A phenylalanine in a loop near the target's C-terminus stands out in this site, offering an aromatic ring for a binder to gather around. The target is a Knr4/Smi1-like domain-containing protein from Flavobacteriales, possibly one domain of it, and the binder is a three-helix miniprotein of 64 residues. All structures and binding effects here are computed predictions, not measurements.

Target sequence: MYNKLLTIENEILTTSNNLAPSYNIGNWVVPPSYYEFSKELGYGLLLELFLTYIPMGKGNKFCDSLENQNIYLKNILKKYLETPLRMLKNSDNYNLIANAEPFMFSENGEIVFWDIREPKNGEYPIYLANFPVGVYYAGGNFKEFIVNLTDKDKYKKILTFHQEPLLPKFKPLKLR

Starting binder: MSIFKDIEQMAARAGKKLSKKDKVKYIKQLIEVIEEEEEEGGNPEVLKFLFKFLKKSIKDLLES

Co-folded model of the target and the binder:
Amino acid sequence: MYNKLLTIENEILTTSNNLAPSYNIGNWVVPPSYYEFSKELGYGLLLELFLTYIPMGKGNKFCDSLENQNIYLKNILKKYLETPLRMLKNSDNYNLIANAEPFMFSENGEIVFWDIREPKNGEYPIYLANFPVGVYYAGGNFKEFIVNLTDKDKYKKILTFHQEPLLPKFKPLKLR
Amino acid sequence: MSIFKDIEQMAARAGKKLSKKDKVKYIKQLIEVIEEEEEEGGNPEVLKFLFKFLKKSIKDLLES
Repeated sequence: MYNKLLTIENEILTTSNNLAPSYNIGNWVVPPSYYEFSKELGYGLLLELFLTYIPMGKGNKFCDSLENQNIYLKNILKKYLETPLRMLKNSDNYNLIANAEPFMFSENGEIVFWDIREPKNGEYPIYLANFPVGVYYAGGNFKEFIVNLTDKDKYKKILTFHQEPLLPKFKPLKLR
Repeated sequence: MSIFKDIEQMAARAGKKLSKKDKVKYIKQLIEVIEEEEEEGGNPEVLKFLFKFLKKSIKDLLES
């Protein structure tokens, strides 16, 4: 499925192959589109920009697992909420960040997260936070996220200062 | 530690993987954010934080 959206640059390395569907992290479930990605392609560098943190199971010792990076990135988001940044005086942005469940971190420092308050057919809206500039809707599921960012007509609504869409590539990486 | 220390680590990564043209656009957006903050009374801690992002982004551009 994802091999139709992405050019895979090496052999698959670490995946969530031992986890059942509806795997939960705290009070929320990893949405089906990302669960599928996590089993099919796994951990790596998506679109030459995003690290795809995948679930590895409760109590796992992988620092780059979804379970651990979700906590780390939420702590960063909480610290941003304590700042008087103008982008956070917008109550919609504040509430998005306050309720965010992050799952990817870009090599440019963007944080990609689900808004779990707004489920639709088991999927959550995806947003991209670009501190200190803004928060941008990025898609209704993970496949749409990939399509939007690689689409010449849609990518700029999410990555507002980029001049070209991202390349539809995935590079598997060794999970640490 | 200061809430801005962790955010400074984020600022060090901001825009690092951008093309030269994209870095210029990012800098322009940062300047707009700074101008909006100045209109709102110019909180000194926020401006100091925003200037760290701007300074880092300009340095990255000049080194790219």

That phenylalanine, F161, meets binder L18, K25, Y26 and Q29. The binder's first helix lies against target I76, K79, Y80 and F105, the following loop reaches target E107 and N108, and the third helix covers target P84, L85 and P132. Substitutions are always in the binder, and each step is compared with the reference, the best design so far.

## Step 1: F49R

F49R leaves predicted binding unchanged. In the third helix, phenylalanine rests on target L85, whereas arginine lies against T83. The pose shifts: binder Q29 gains a hydrogen bond to the target's T160 backbone, while I3, D6 and M10 lose packing. These changes may offset each other, and the reference stays.

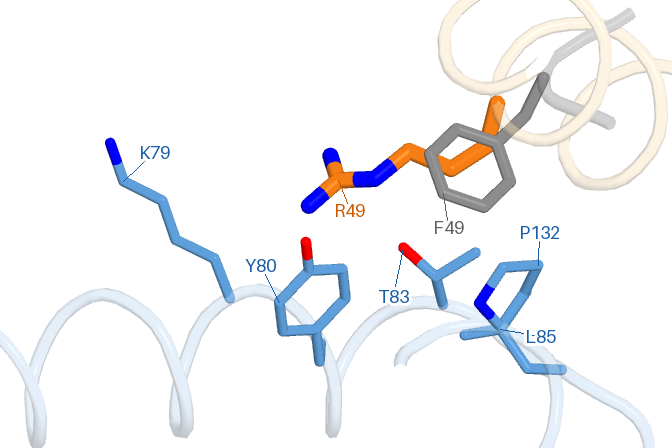
F49R near target T83 and L85, with the old side chain gray, the new one orange and target residues blue, as in all close-ups. In every panel, a dashed line is a polar contact in that particular model; only those that persist from model to model count as bonds in the text.

## Step 2: V46Y + F49M

With V46Y + F49M, computed binding holds level. Tyrosine trades valine's contact with target P84 for L85, which methionine at 49 no longer holds. One ring seems to stand in for another, and neither substitution is kept.

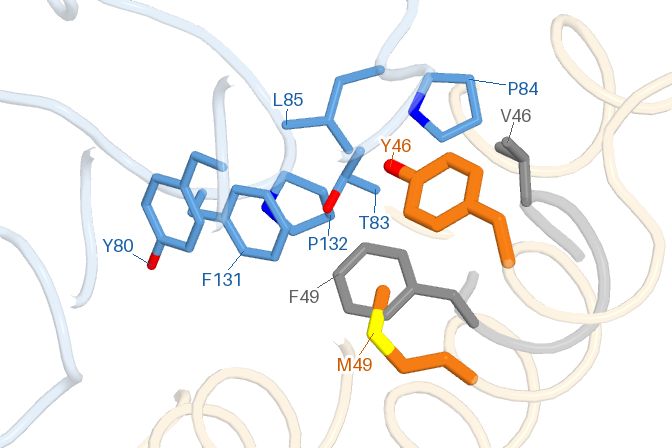
V46Y + F49M near target P84, L85 and P132.

## Step 3: K21Q

K21Q makes no appreciable difference to predicted binding. Lysine in the second helix only grazes target Q163; glutamine settles against it, but binder K16 loses its backbone hydrogen bond to target N108. K21 stays.

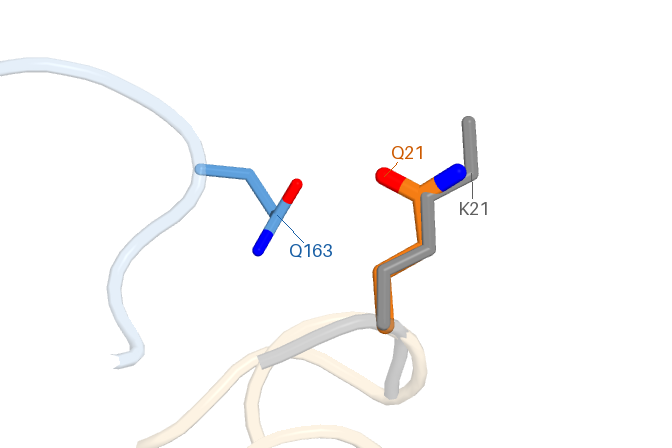
K21Q beside target Q163.

## Step 4: D6E + L30F

D6E + L30F is about as likely to bind as the reference, by the model. The longer acid still touches target K79 but loses the salt bridge. Phenylalanine takes leucine's place on target P132, while binder F53 loses contact with target F131 and P132. The pair is dropped.

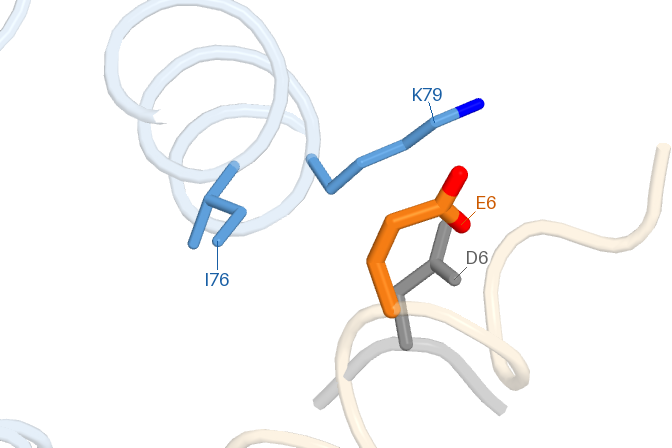
D6E near target I76 and K79.

## Step 5: K21D + E37K

Predicted binding is reduced by K21D + E37K, and the pair is rejected. These second-helix positions previously just brush target Q163 and R86, respectively, and the variant has no reliable pose. A lysine near R86 could be repelled, but the two charge reversals cannot be separated.

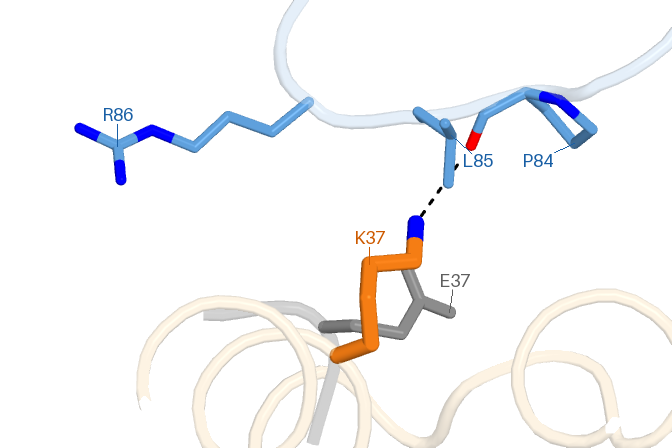
E37K near target P84, L85 and R86.

## Step 6: R13E + G15F

R13E + G15F brings a predicted loss and is discarded. Arginine lies on target F105 and hydrogen-bonds to the S106 backbone, while the loop glycine skims N108. The new placement is uncertain. An acid near target E107, or a ring replacing a flexible glycine, could be responsible.

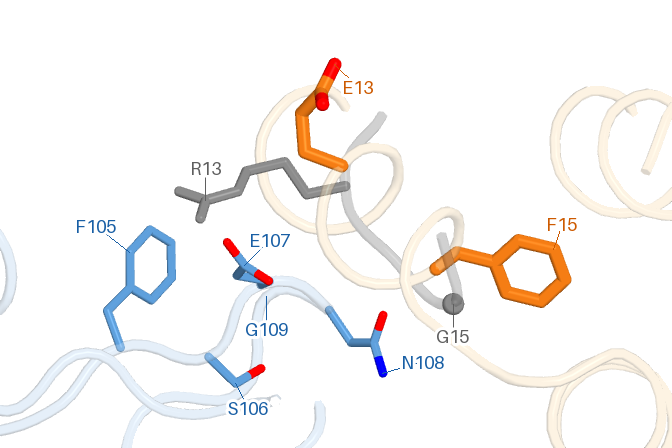
R13E + G15F laid onto the earlier design's pose, near target F105, S106, E107 and N108.

## Step 7: S19D + D22S

Computed binding goes up with S19D + D22S. Loop position 19 has no lasting target contact in either form. Serine at 22 keeps aspartate's hydrogen bond to the target's Q163 backbone but sheds its packing on H162 and Q163, and binder F49 gains contact with target Y80 and P132. A smaller, neutral residue may let the binder seat better, though neither substitution is tested alone. The pair becomes the reference.

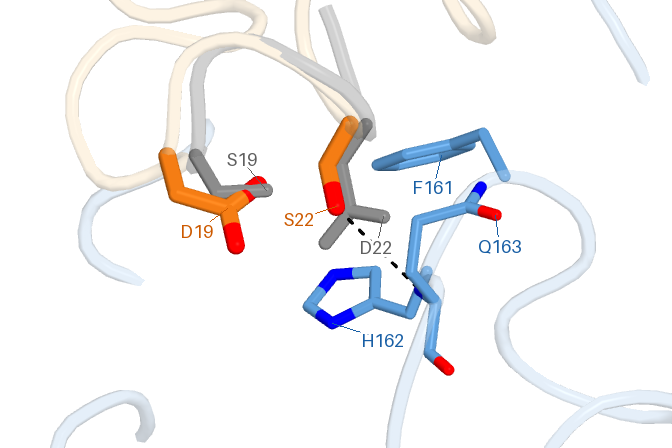
S19D + D22S near target F161, H162 and Q163.

## Step 8: R13F + Y26I

R13F + Y26I causes a large predicted loss. It replaces the arginine on target F105 and the second-helix tyrosine on F161, and the model cannot place the result confidently. A short, branched isoleucine may cover F161 poorly, or a rigid ring may not fit at 13. Neither is kept.

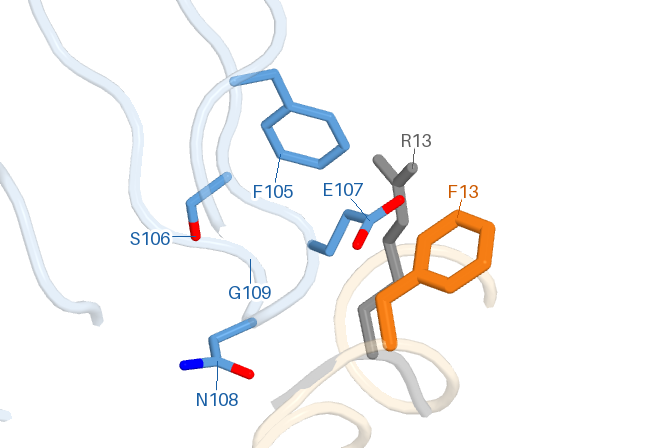
R13F near target F105, S106 and G109.

## Step 9: L30F

L30F alone is less likely to bind, by the model. Both side chains rest on target P132, but binder F49 now loses that proline, and binder E37 loses a salt bridge to target R86. The ring may unsettle its neighbors without adding useful contact. Leucine stays.

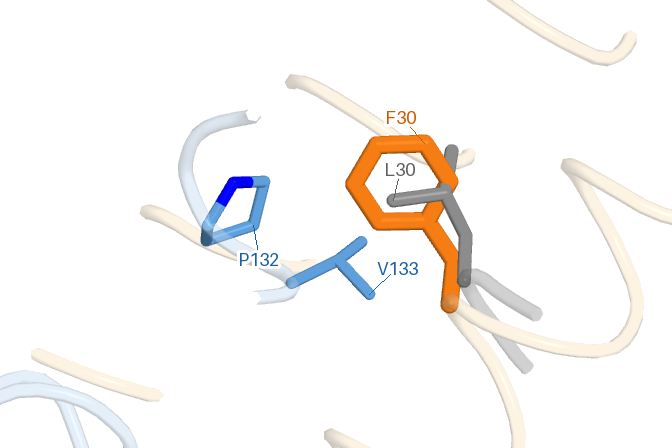
L30F beside target P132 and V133.

## Step 10: I3H + Y26V

For I3H + Y26V, computed binding goes down. The N-terminal isoleucine lies against target K79 and E82, and the tyrosine against F161; the variant's pose is unresolved. This is another loss involving Y26, again with a second substitution clouding the cause. The reference stands.

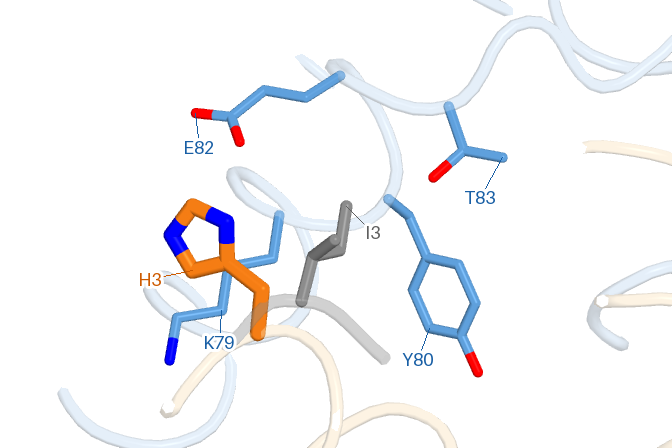
I3H laid onto the earlier design's pose, near target K79, Y80 and E82.

## Step 11: K17L + N43V

Predicted binding is sharply reduced by K17L + N43V. Loop residue K17 forms a salt bridge with target E107 and a backbone hydrogen bond with N108, while N43 hardly reaches target P84. No dependable pose emerges. Leucine cannot pair with an acid, a plausible cause, though valine may contribute. Both are dropped.

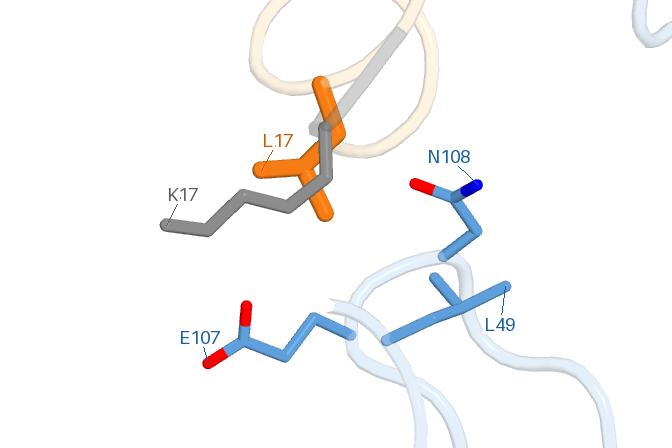
K17L near target L49, E107 and N108.

## Step 12: R13M

R13M yields a predicted gain and is carried forward. Arginine at this first-helix position lies on target F105, whereas methionine only brushes N108, and binder K21 gains contact with target Q163. These contacts do not explain the gain well. A flexible, uncharged chain may simply be easier to accommodate here.

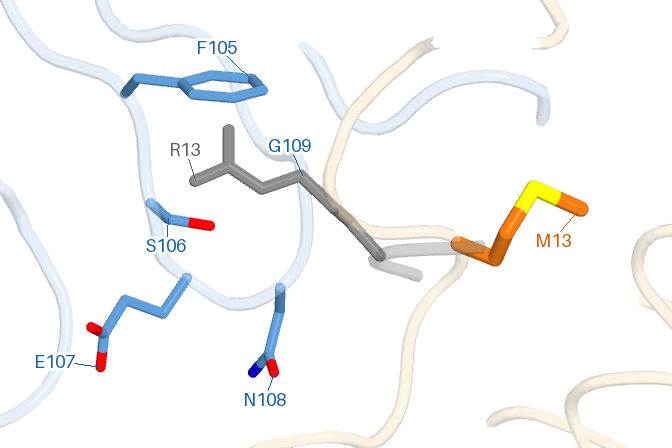
R13M near target F105, N108 and G109.

## Step 13: L30F

On the new reference, L30F is much less likely to bind, by the model. Phenylalanine again replaces leucine against target P132, and nothing in the contacts accounts for the size of the drop. Its effect appears to depend on the surrounding sequence, and leucine is retained.

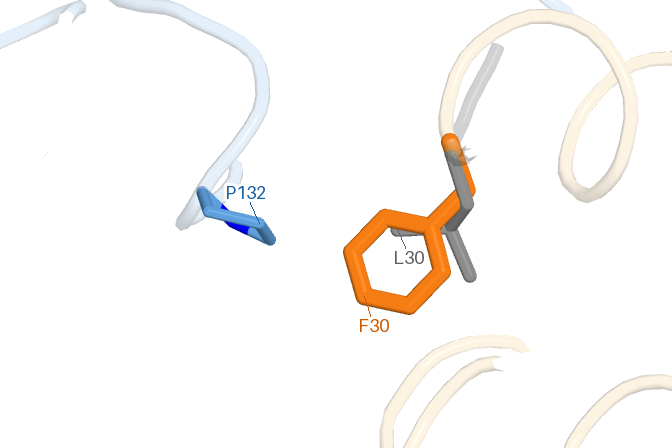
L30F beside target P132.

## Step 14: F4G + K17I

F4G + K17I gives a predicted loss. Position 4 has no persistent target contact before or after. Isoleucine at 17 gives up the bonds to target E107 and N108 and only grazes E48, while binder K16 also loses its hold on N108. This suggests that lysine helps anchor the loop, although glycine could also loosen the N-terminus. The pair is rejected.

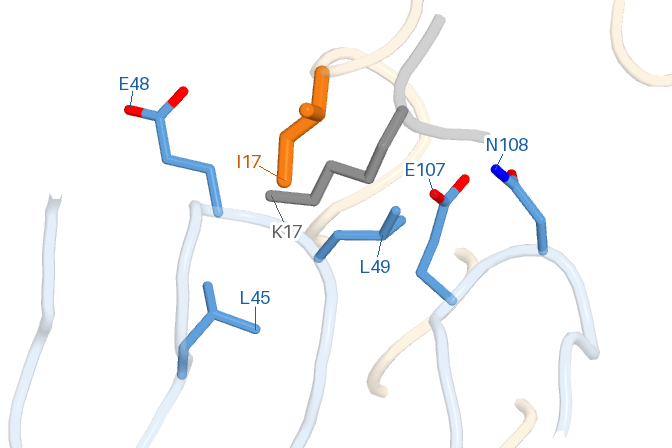
K17I near target E48, E107 and N108.

## Step 15: S22T + E36Y

Computed binding goes down steeply with S22T + E36Y. In the reference, serine sits lightly against target F161, H162 and Q163, and glutamate lies against R86. The variant has no trustworthy pose. Threonine's added methyl may crowd the target loop, or losing an acid beside R86 may matter. Neither is adopted.

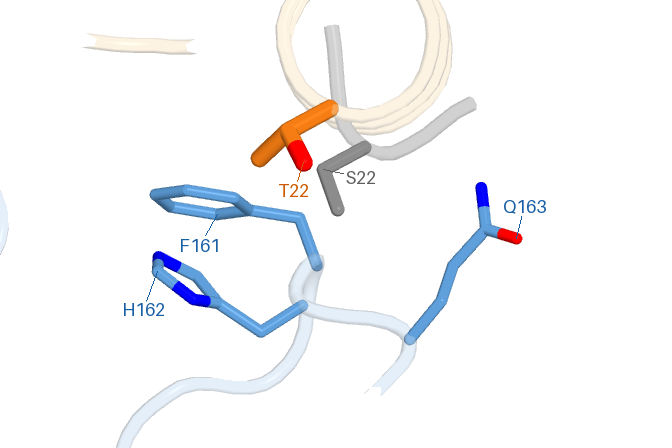
S22T near target F161, H162 and Q163.

## Step 16: I7L

Predicted binding is improved by I7L, which joins the reference. Both isomers contact target K79 and Y80, so the partners alone offer no explanation. Leucine generally favors a helix more than isoleucine does, and its shape may suit the Y80 ring better.

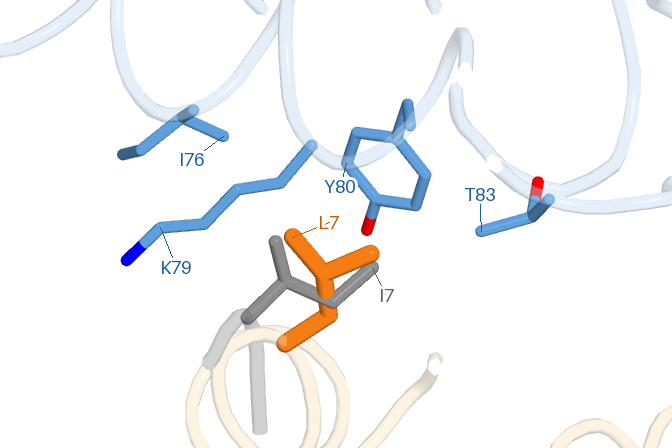
I7L near target I76, K79 and Y80.

## Step 17: K25E + E40A

K25E + E40A is more likely to bind, by the model, and is kept. Position 25 still contacts target F161, and position 40 still contacts R86. In the starting model K25 is close to target K156, so glutamate may relieve repulsion, while alanine may stabilize the second helix. Their shares of the gain are unknown.

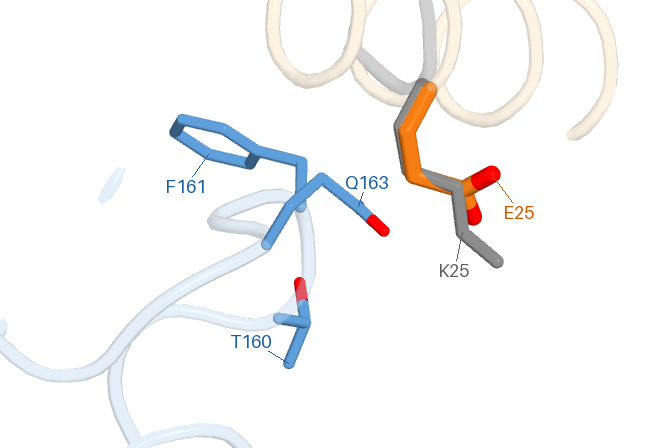
K25E near target T160, F161 and Q163.

## The resulting design

The best design carries I7L + R13M + S19D + D22S + K25E + E40A. Its predicted binding is greatly improved over the start, and its interface is modelled with confidence.

Final binder: MSIFKDLEQMAAMAGKKLDKKSKVEYIKQLIEVIEEEEEAGGNPEVLKFLFKFLKKSIKDLLES

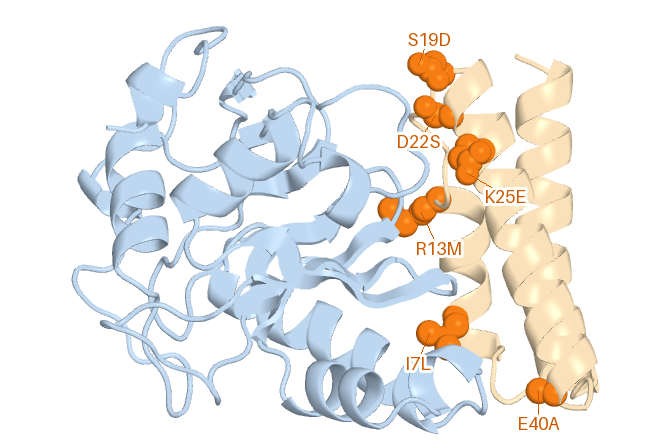
The final complex, with the target pale blue, the binder pale orange and side chains that differ from the start as orange spheres.

## What the target wants

The predictions favor nonpolar side chains along the first helix: binder L7 and M10 against target Y80, and flexible M10 and M13 against F105 and G109. Binder D6 pairs with target K79, though a variant lacking that bridge holds level. In the loop, they favor lysine at 17 for target E107, with the backbone of binder K16 and K17 bonded to target N108.

Around target F161, the favored arrangement is binder L18, E25, aromatic Y26 and Q29, which also hydrogen-bonds to target T160. A small serine at 22 bonds to the target's Q163 backbone. Binder L30, L50 and F53 cover target P132, while V46 and F49 meet target P84 and L85 and tolerate some variation. Alanine suffices at 40, beside target R86.

The clearest thing to avoid is phenylalanine at 30, which reduces predicted binding both times it is tried alone. The predictions also disfavor aliphatic residues at 17, small branched residues at 26, and loss of the acids at 36 or 37 near target R86, though that evidence comes only from paired substitutions.